The target is a plasmid stabilization system protein of the RelE/ParE family, from Lachnospiraceae. Its site was a largely helical surface, mixing charged and hydrophobic side chains, together with a short strand near the N-terminus.

Target sequence: MIYNIISTEEMEILLDECIRYLIFKLKNKGAAQHLLEGVSQIYDMLETNPYVYKISQDYFMKSFEYHEAKVTGMDYVIIYKIVDKNVYILGIFHTLENYENKIRLFWKKDIF

The starting binder was an antibody Fv: VH: EVQLVESGGGLVQPGGSLRLSCAASGFNISSHKMSWVRQAPGKGLEWVSVIRSDGRTYYADSVKGRFTISRHNSKNTLYLQMNSLRAEDTAVYYCARFNHYASVWGQGTTVTVSS VL: DIVMTQSPSFLSASVGDRVTITCRASQGVILTFLAWYQQKPGKAPKLLIYASVLLRSGVPSRFSGSGSGTEFTLTISSLQPEDFATYYCQQSFRRRRWTFGQGTKLEIK

Structure prediction before any mutation:
């Protein structure tokens, strides 16, 4: 079964913030390139196998059935939700930030 | 081996209609933004239209109301229906896939609108 | 819409020269949606630089990009005969609307 991958506007903004940090704060273009490639690999996986990444253990995100996909070899996580044949990519975060709390405080409604 | 191949270009009179096709292989067009971009002879690139993975469509002001972008997901094919054609629509029309780190372009198909 | 204005529109240079092409946006552009393309006559455009500063695989290292916000540059550090082409900047931010700069035609003296 093939799923339609829908990148939300919030995901695009958050990804840009990650890339800007890697390029300008960390001076690491290689990491930025690796992150963009890793995101693409997750998108490809989700097209055919969106249930391969488990639902978040955070009680709030679990209640909305949000899944967490970690970027291989990097400390970044993609948050997504499956609705019928659509996979909504909701955001990307560094795994060391308190993203569960950010989502709870700022995503009080379903954002798609 | 991601590939896009346009077809359906040709000579048409002003006021006429033409439908362009773009066959995609190596990826699923329903999961990507798909665009038409045109280039008039001796001119720069002009974005024409986009269809998002969610099916929403957007058009440049110069073609809005006359052109319709669509897709057939099981055929993996993108379309551009062009109605009420004008001389200024004369161009090579490219089909393109864009994302935040890459783009894929077809070879283009030529549309000539002339009396 | 965002208007992308390139300068110069035309540039004549010699092999070995350092060439700089500037692209100015009418409003701020998100870094990850800024790209540079090379187009040779009769060919589809080819992506050189994505995310303003990242070099696409297979593109020679003499090409580089810089800038953020509203001003971006493409630099060729030592011009080669095969770099004879037209160059476009492009943005694709917000509502998936795309705009290209008007192009910079680079000719070899």

All structures and outcomes here were computed, with no affinity measurements behind them. Numbering runs sequentially along each chain; binder residues are marked VH or VL, and unmarked residues belong to the target.

At the start, CDR-H1 and CDR-H2 lay along Ile2 to Ile6, while CDR-H3 reached Leu15 and Ser40. CDR-L1 gathered around Asp16, and CDR-L2 covered Ile23, Lys29 and Gln33.

## Trial 1: CDR-H1, H3 and L1

Carrying VH Ser30Gly + VH His32Phe + VH Tyr101Phe + VL Ile30Val, the binder formed a predicted interaction far weaker than that of the starting design, which remained the running best. The swaps removed the hydroxyls of VH Ser30 and VH Tyr101, which had hydrogen-bonded to Asn4 and Ser40. The variant could not be placed reliably, and no single swap could be blamed.

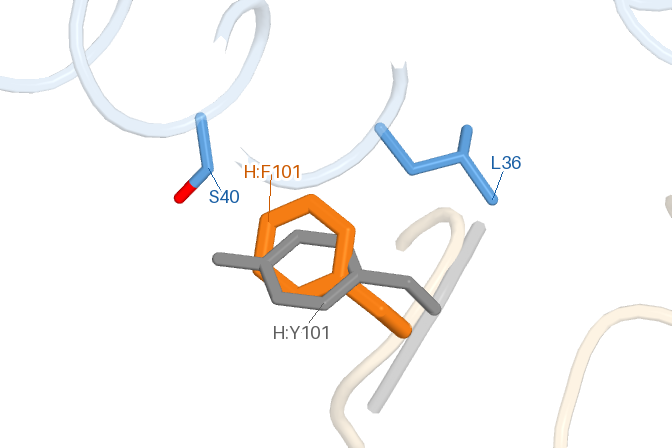
VH Tyr101Phe beside Leu36 and Ser40, with the old side chain gray, the new one orange and target residues blue. Dashes in these pictures mark polar contacts in a single prediction; the discussion ignores those that don't recur across predictions.

## Trial 2: VH position 101

The binder was changed by VH Tyr101Asn, with no net effect on predicted binding. Asparagine kept the hydrogen bond to Ser40 but gave up the ring's packing there. Elsewhere, VL Arg95 met Glu12 and VL Leu31 lost its backbone hydrogen bond to Asp16. The ring seemed dispensable, though the swap was not kept.

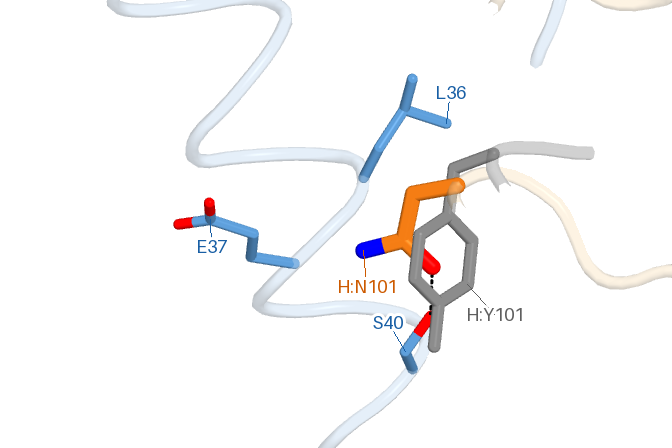
VH Tyr101Asn with Leu36, Glu37 and Ser40.

## Trial 3: CDR-H2 and VL

With VH Ser53Leu + VL Ile30Met + VL Tyr50His + VL Leu55Ser, the binder was predicted to rank far below the running best. VH Ser53 had hydrogen-bonded to the Ile5 backbone, and VL Ile30 had rested against Asp16. VL Tyr50 had covered Leu36 and bonded to Gln33, which VL Leu55 only grazed. No dependable pose emerged to show which change mattered.

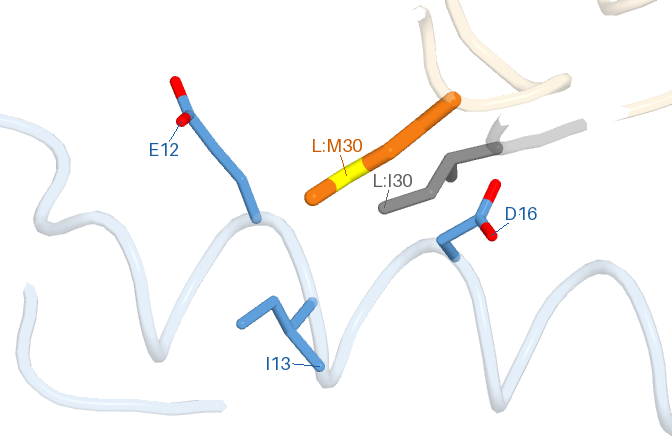
VL Ile30Met near Glu12, Ile13 and Asp16.

## Trial 4: CDR-H1 and VL

The VH Ser31Asn + VH His32Leu + VL Thr32Ile + VL Tyr50Arg variant was predicted to bind much less strongly. VH Ser31 had hydrogen-bonded to Glu47 and the backbone of Tyr3 and Ile5, while VL Thr32 had held Asp16 through both backbone and side chain. Isoleucine lacks that hydroxyl, and VL Arg50 put a charge where a ring had met Leu36. Either could have hurt, but the variant's placement was too uncertain to tell.

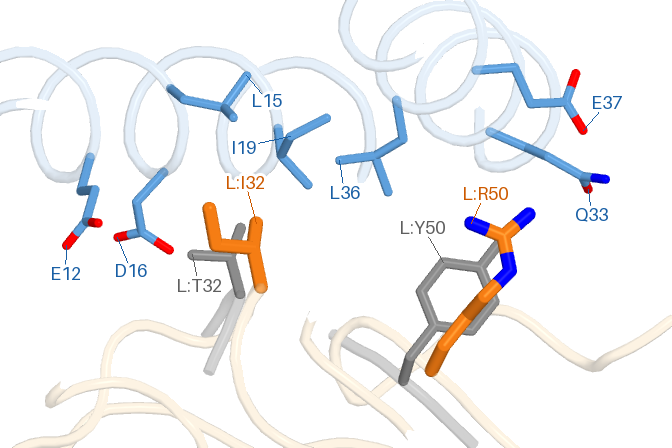
VL Thr32Ile + VL Tyr50Arg among target residues including Asp16, Ile19, Gln33 and Leu36.

## Trial 5: VH positions 31 and 100

After VH Ser31Gln + VH His100Glu, the modelled binder held the target more loosely than the running best did. Glutamine lay against Ile2 and Glu47 but made none of serine's hydrogen bonds, and the neighbouring VH Ser30 lost its bond to Asn4. Glutamate gave up histidine's contact with Leu15 and found no steady partner. New salt bridges, from VL Arg94 to Glu9 and VL Arg95 to Glu12, evidently did not compensate.

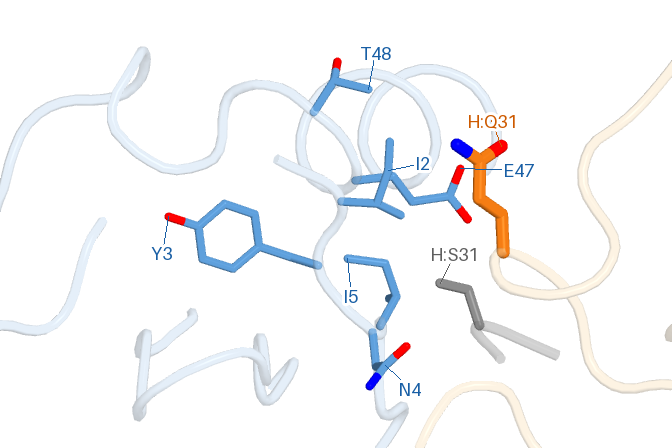
VH Ser31Gln beside Ile2 to Ile5, Glu47 and Thr48.

## Trial 6: VH position 31 and VL position 30

Applied to the running best, VH Ser31Asp + VL Ile30Arg disfavored predicted binding. Aspartate placed a negative charge where serine had bonded to Glu47 and the strand backbone, so repulsion was plausible. Arginine replaced the isoleucine beside Asp16, but without a trustworthy pose its contribution could not be read.

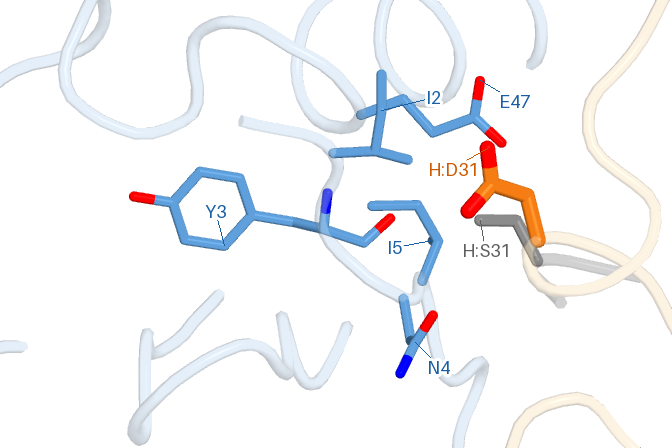
VH Ser31Asp, laid onto the earlier design's pose, with Ile2 to Ile5 and Glu47.

## Trial 7: VL positions 32 and 50

Carrying VL Thr32Pro + VL Tyr50Asp, the binder formed a far weaker computed interaction than the running best. Proline has neither a backbone NH nor a hydroxyl to offer Asp16, and aspartate is a poor substitute for a ring against Leu36. Both explanations rested on chemistry alone, since the complex was not modelled with confidence.

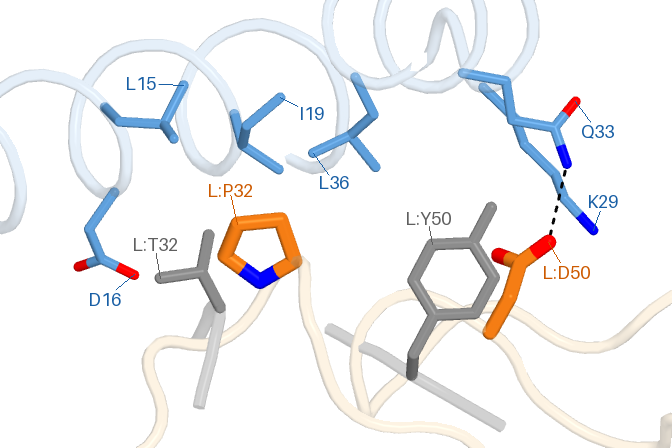
VL Thr32Pro + VL Tyr50Asp with nearby Asp16, Ile19, Gln33 and Leu36.

## Trial 8: Loops of both chains

The binder was changed by VH Asp54Tyr + VH Tyr101Asn + VL Phe33Asp + VL Leu54Pro, and severe impairment of predicted binding followed. VH Asp54 had contacted Ile6, VL Phe33 had met Glu12, and VL Leu54 had lain across Lys29 and Gln33. No credible pose remained. Because VH Tyr101Asn had been neutral alone, suspicion fell on its companions, perhaps the acid near Glu12 or the proline constraining CDR-L2.

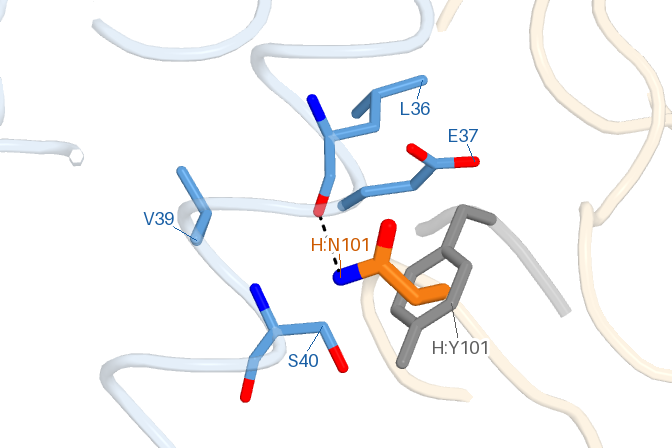
VH Tyr101Asn near Leu36, Glu37, Val39 and Ser40.

## Trial 9: Smaller side chains in CDR-H1 and L1

With VH Ser31Gly + VH His32Val + VL Ile30Ser + VL Leu31Val, the binder was expected to rank below the running best. Neither new VH residue kept a steady contact, while VL Ser30 and VL Val31 merely brushed Glu12 and Asp16, respectively. The pose shifted, costing VH Ser53 its bond to Ile5, VH Asp54 its contact with Ile6, and VL Thr32 its backbone bond to Asp16. Trimming both loops apparently loosened their neighbours too.

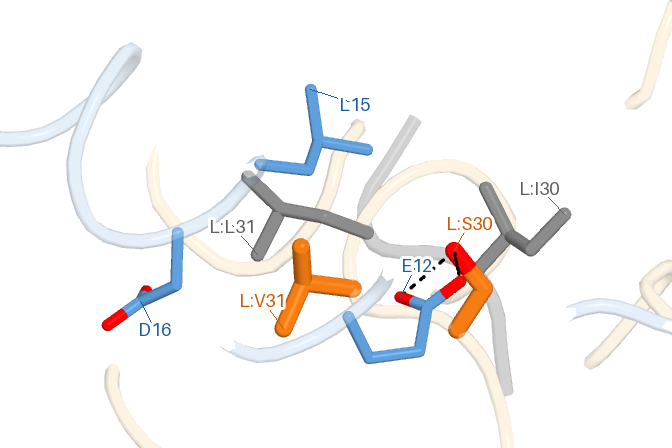
VL Leu31Val + VL Ile30Ser with Glu12, Leu15 and Asp16, the old binder laid onto the new pose.

## Trial 10: VH position 31 and VL position 96

The VH Ser31Met + VL Arg96His variant was computed to bind far less strongly. Methionine is bulkier than serine and cannot reproduce its hydroxyl's bonds, whereas VL Arg96 had made no lasting target contact. That made the VH swap the likelier cause, although the pose was unresolved and an indirect effect through CDR-L3 remained possible.

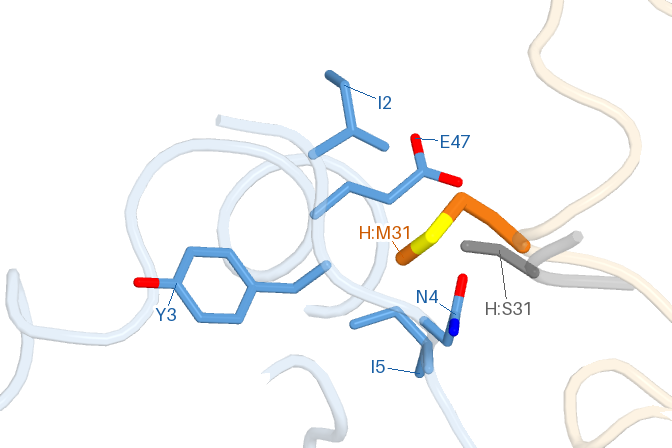
VH Ser31Met, laid onto the earlier design's pose, beside Ile2 to Ile5 and Glu47.

## Trial 11: VH position 32

After VH His32Arg, the binder was predicted to hold the target more tightly, and it became the running best. Histidine had scarcely reached Glu47; arginine formed salt bridges with both Asp44 and Glu47. Its length and positive charge seemed well suited to this acidic patch.

Nearby, VH Ser31 gained a backbone-to-backbone hydrogen bond with Ile5 and VH Ser53 settled against Asn4, while VL Phe93 met Ile13. The bonds from VH Ser30 to Asn4 and VH Ser31 to Tyr3 were lost, so neither appeared essential.

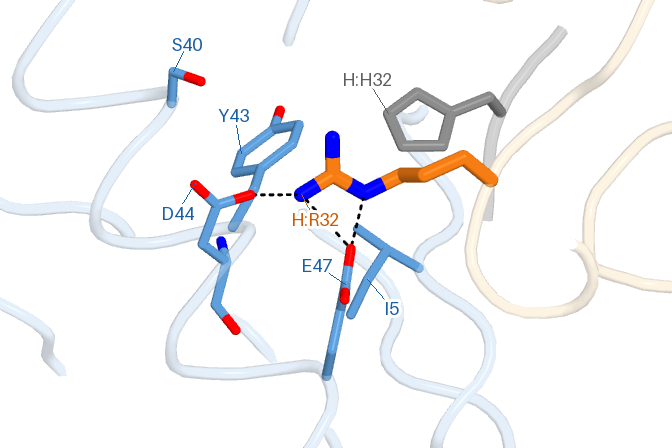
VH His32Arg with Ile5, Ser40, Tyr43, Asp44 and Glu47.

## Trial 12: VH position 101 and VL position 30

Applied to the running best, VH Tyr101Asn + VL Ile30Arg favored predicted binding, and both were carried forward. VL Arg30 kept the contact with Asp16 and formed a salt bridge to Glu9, as VL Arg94 lost its own. VH Asn101 only skimmed Leu36, Glu37 and Ser40, where tyrosine had pressed against the latter two. VL Thr32 gained contact with Ile19 and VL Ser68 with Phe24, while VL Phe93 left Ile13.

The asparagine's earlier neutrality pointed toward the arginine, though neither was tested alone on this background. The result also suggested that VH Ser31Asp had been the liability in trial 6.

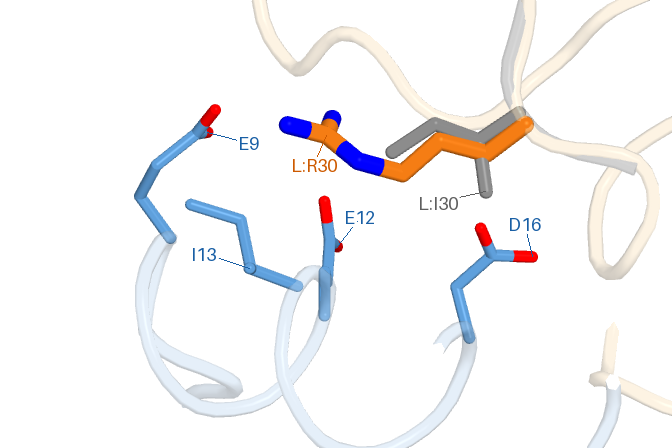
VL Ile30Arg with Glu9, Glu12, Ile13 and Asp16.

## Trial 13: VL position 50

Carrying VL Tyr50Phe, the binder formed a weaker predicted interaction than the running best. Phenylalanine kept the packing against Leu36 and also touched Gln33, so the contacts did not explain the loss. The missing hydroxyl had bonded to Gln33 in the starting design, but that bond was not seen in the running best.

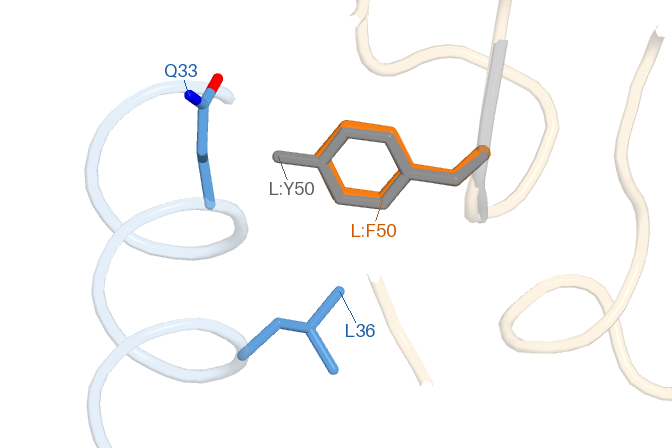
VL Tyr50Phe beside Gln33 and Leu36.

## Trial 14: VL position 31

The binder was changed by VL Leu31Trp, and predicted binding was greatly impaired. Leucine had fitted against Arg20 and Phe24 while its backbone bonded to Asp16. The variant had no reliable placement; the indole was probably too large for that space and may have displaced the loop.

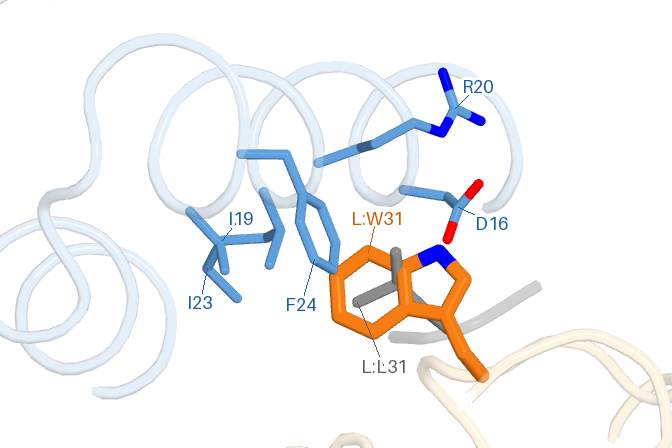
VL Leu31Trp with Asp16, Ile19, Arg20, Ile23 and Phe24.

## Trial 15: CDR-H1, H2 and L1

With VH Arg32Ile + VH Arg52Leu + VL Arg30Lys + VL Thr32Asn, the binder ranked far below the running best in the predictions. Isoleucine could not preserve the salt bridges to Asp44 and Glu47, and asparagine might have spoiled threonine's fit among Leu15, Asp16 and Ile19. Lysine retained the charge that had engaged Glu9, and VH Arg52 had had no steady partner. The uncertain pose left these effects entangled.

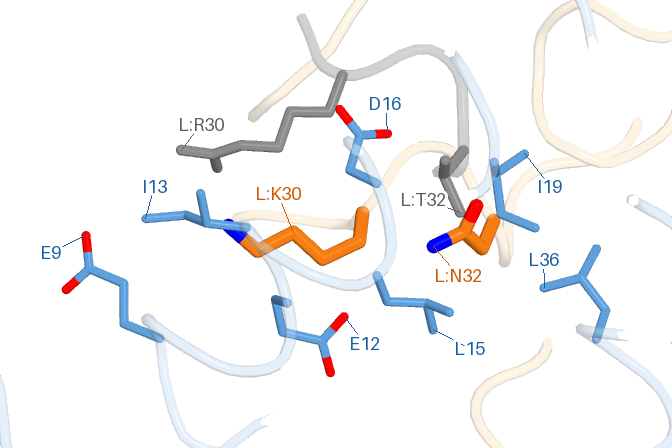
VL Thr32Asn + VL Arg30Lys among target residues including Glu9, Leu15, Asp16 and Ile19.

## Trial 16: First and second CDRs of both chains

The VH Asn28Ser + VH Ser53Ala + VL Phe33Ser + VL Val53Leu variant was predicted to bind more strongly and became the running best. VL Leu53 kept valine's contacts with Ile23 and Lys29 and extended to Phe24. VL Ser33 gave up phenylalanine's contact with Glu12, which VH His100 now lay against and hydrogen-bonded. VH Ser28 still touched Ile2, and VH Ala53 stayed against Asn4 without serine's bond to Ile5.

Fuller hydrophobic coverage and a polar partner for Glu12 were both plausible gains, but no swap was isolated.

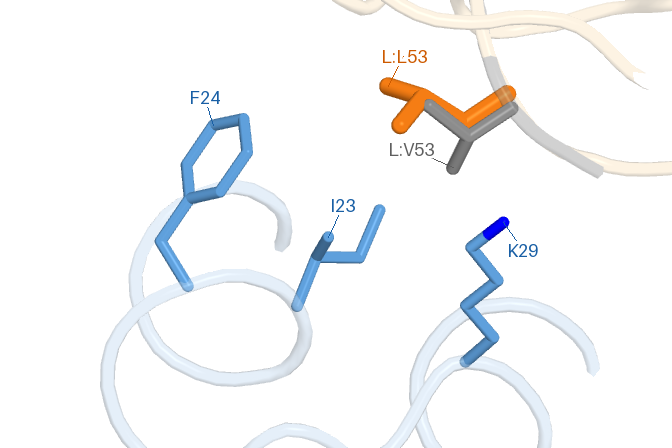
VL Val53Leu with Ile23, Phe24 and Lys29.

## Trial 17: VH position 103

After VH Ser103Ala, the modelled binder held on about as tightly as the running best, and the swap was not kept. Neither residue made a persistent contact with the target, which probably explained the indifference.

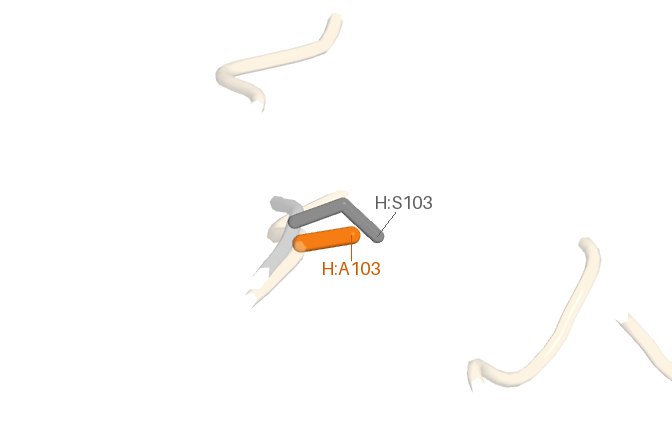
VH Ser103Ala, with no target residue close enough to be drawn.

## The overall best

The best design came from trial 16 and was predicted to bind far better than the start, with a confidently modelled interface. It carried VH Asn28Ser + VH His32Arg + VH Ser53Ala + VH Tyr101Asn + VL Ile30Arg + VL Phe33Ser + VL Val53Leu.

Final sequence: VH: EVQLVESGGGLVQPGGSLRLSCAASGFSISSRKMSWVRQAPGKGLEWVSVIRADGRTYYADSVKGRFTISRHNSKNTLYLQMNSLRAEDTAVYYCARFNHNASVWGQGTTVTVSS VL: DIVMTQSPSFLSASVGDRVTITCRASQGVRLTSLAWYQQKPGKAPKLLIYASLLLRSGVPSRFSGSGSGTEFTLTISSLQPEDFATYYCQQSFRRRRWTFGQGTKLEIK

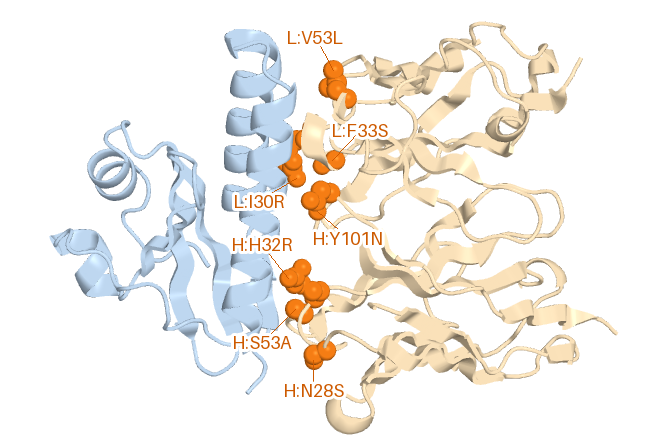
The whole final complex, target pale blue and binder pale orange, with side chains that differ from the start as orange spheres.

## What this target wants

The predictions favored long, positive side chains facing the acidic patches: most clearly VH Arg32 at Asp44 and Glu47, and probably VL Arg30 at Glu9. They also favored small hydroxyl-bearing residues where the loops lay close, with VH Ser31 at Ile5 and Glu47 and VL Thr32 at Asp16. Every variant replacing either fared worse, though always alongside other swaps.

Around Ile23 and Phe24, the preferred design used medium-sized aliphatic side chains, namely VL Leu31, VL Leu53 and VL Leu54. It kept VL Tyr50 at Gln33 and Leu36, and VH His100 at Glu12, Leu15 and Tyr43. Rings were dispensable at VH position 101 and VL position 33.

The predictions argued most directly against tryptophan at VL position 31 and against removing the hydroxyl of VL Tyr50. More tentatively, they disfavored bulk or negative charge at VH position 31, new acids facing acidic target residues, proline in the contacting VL loops, and shrinking several contact residues at once.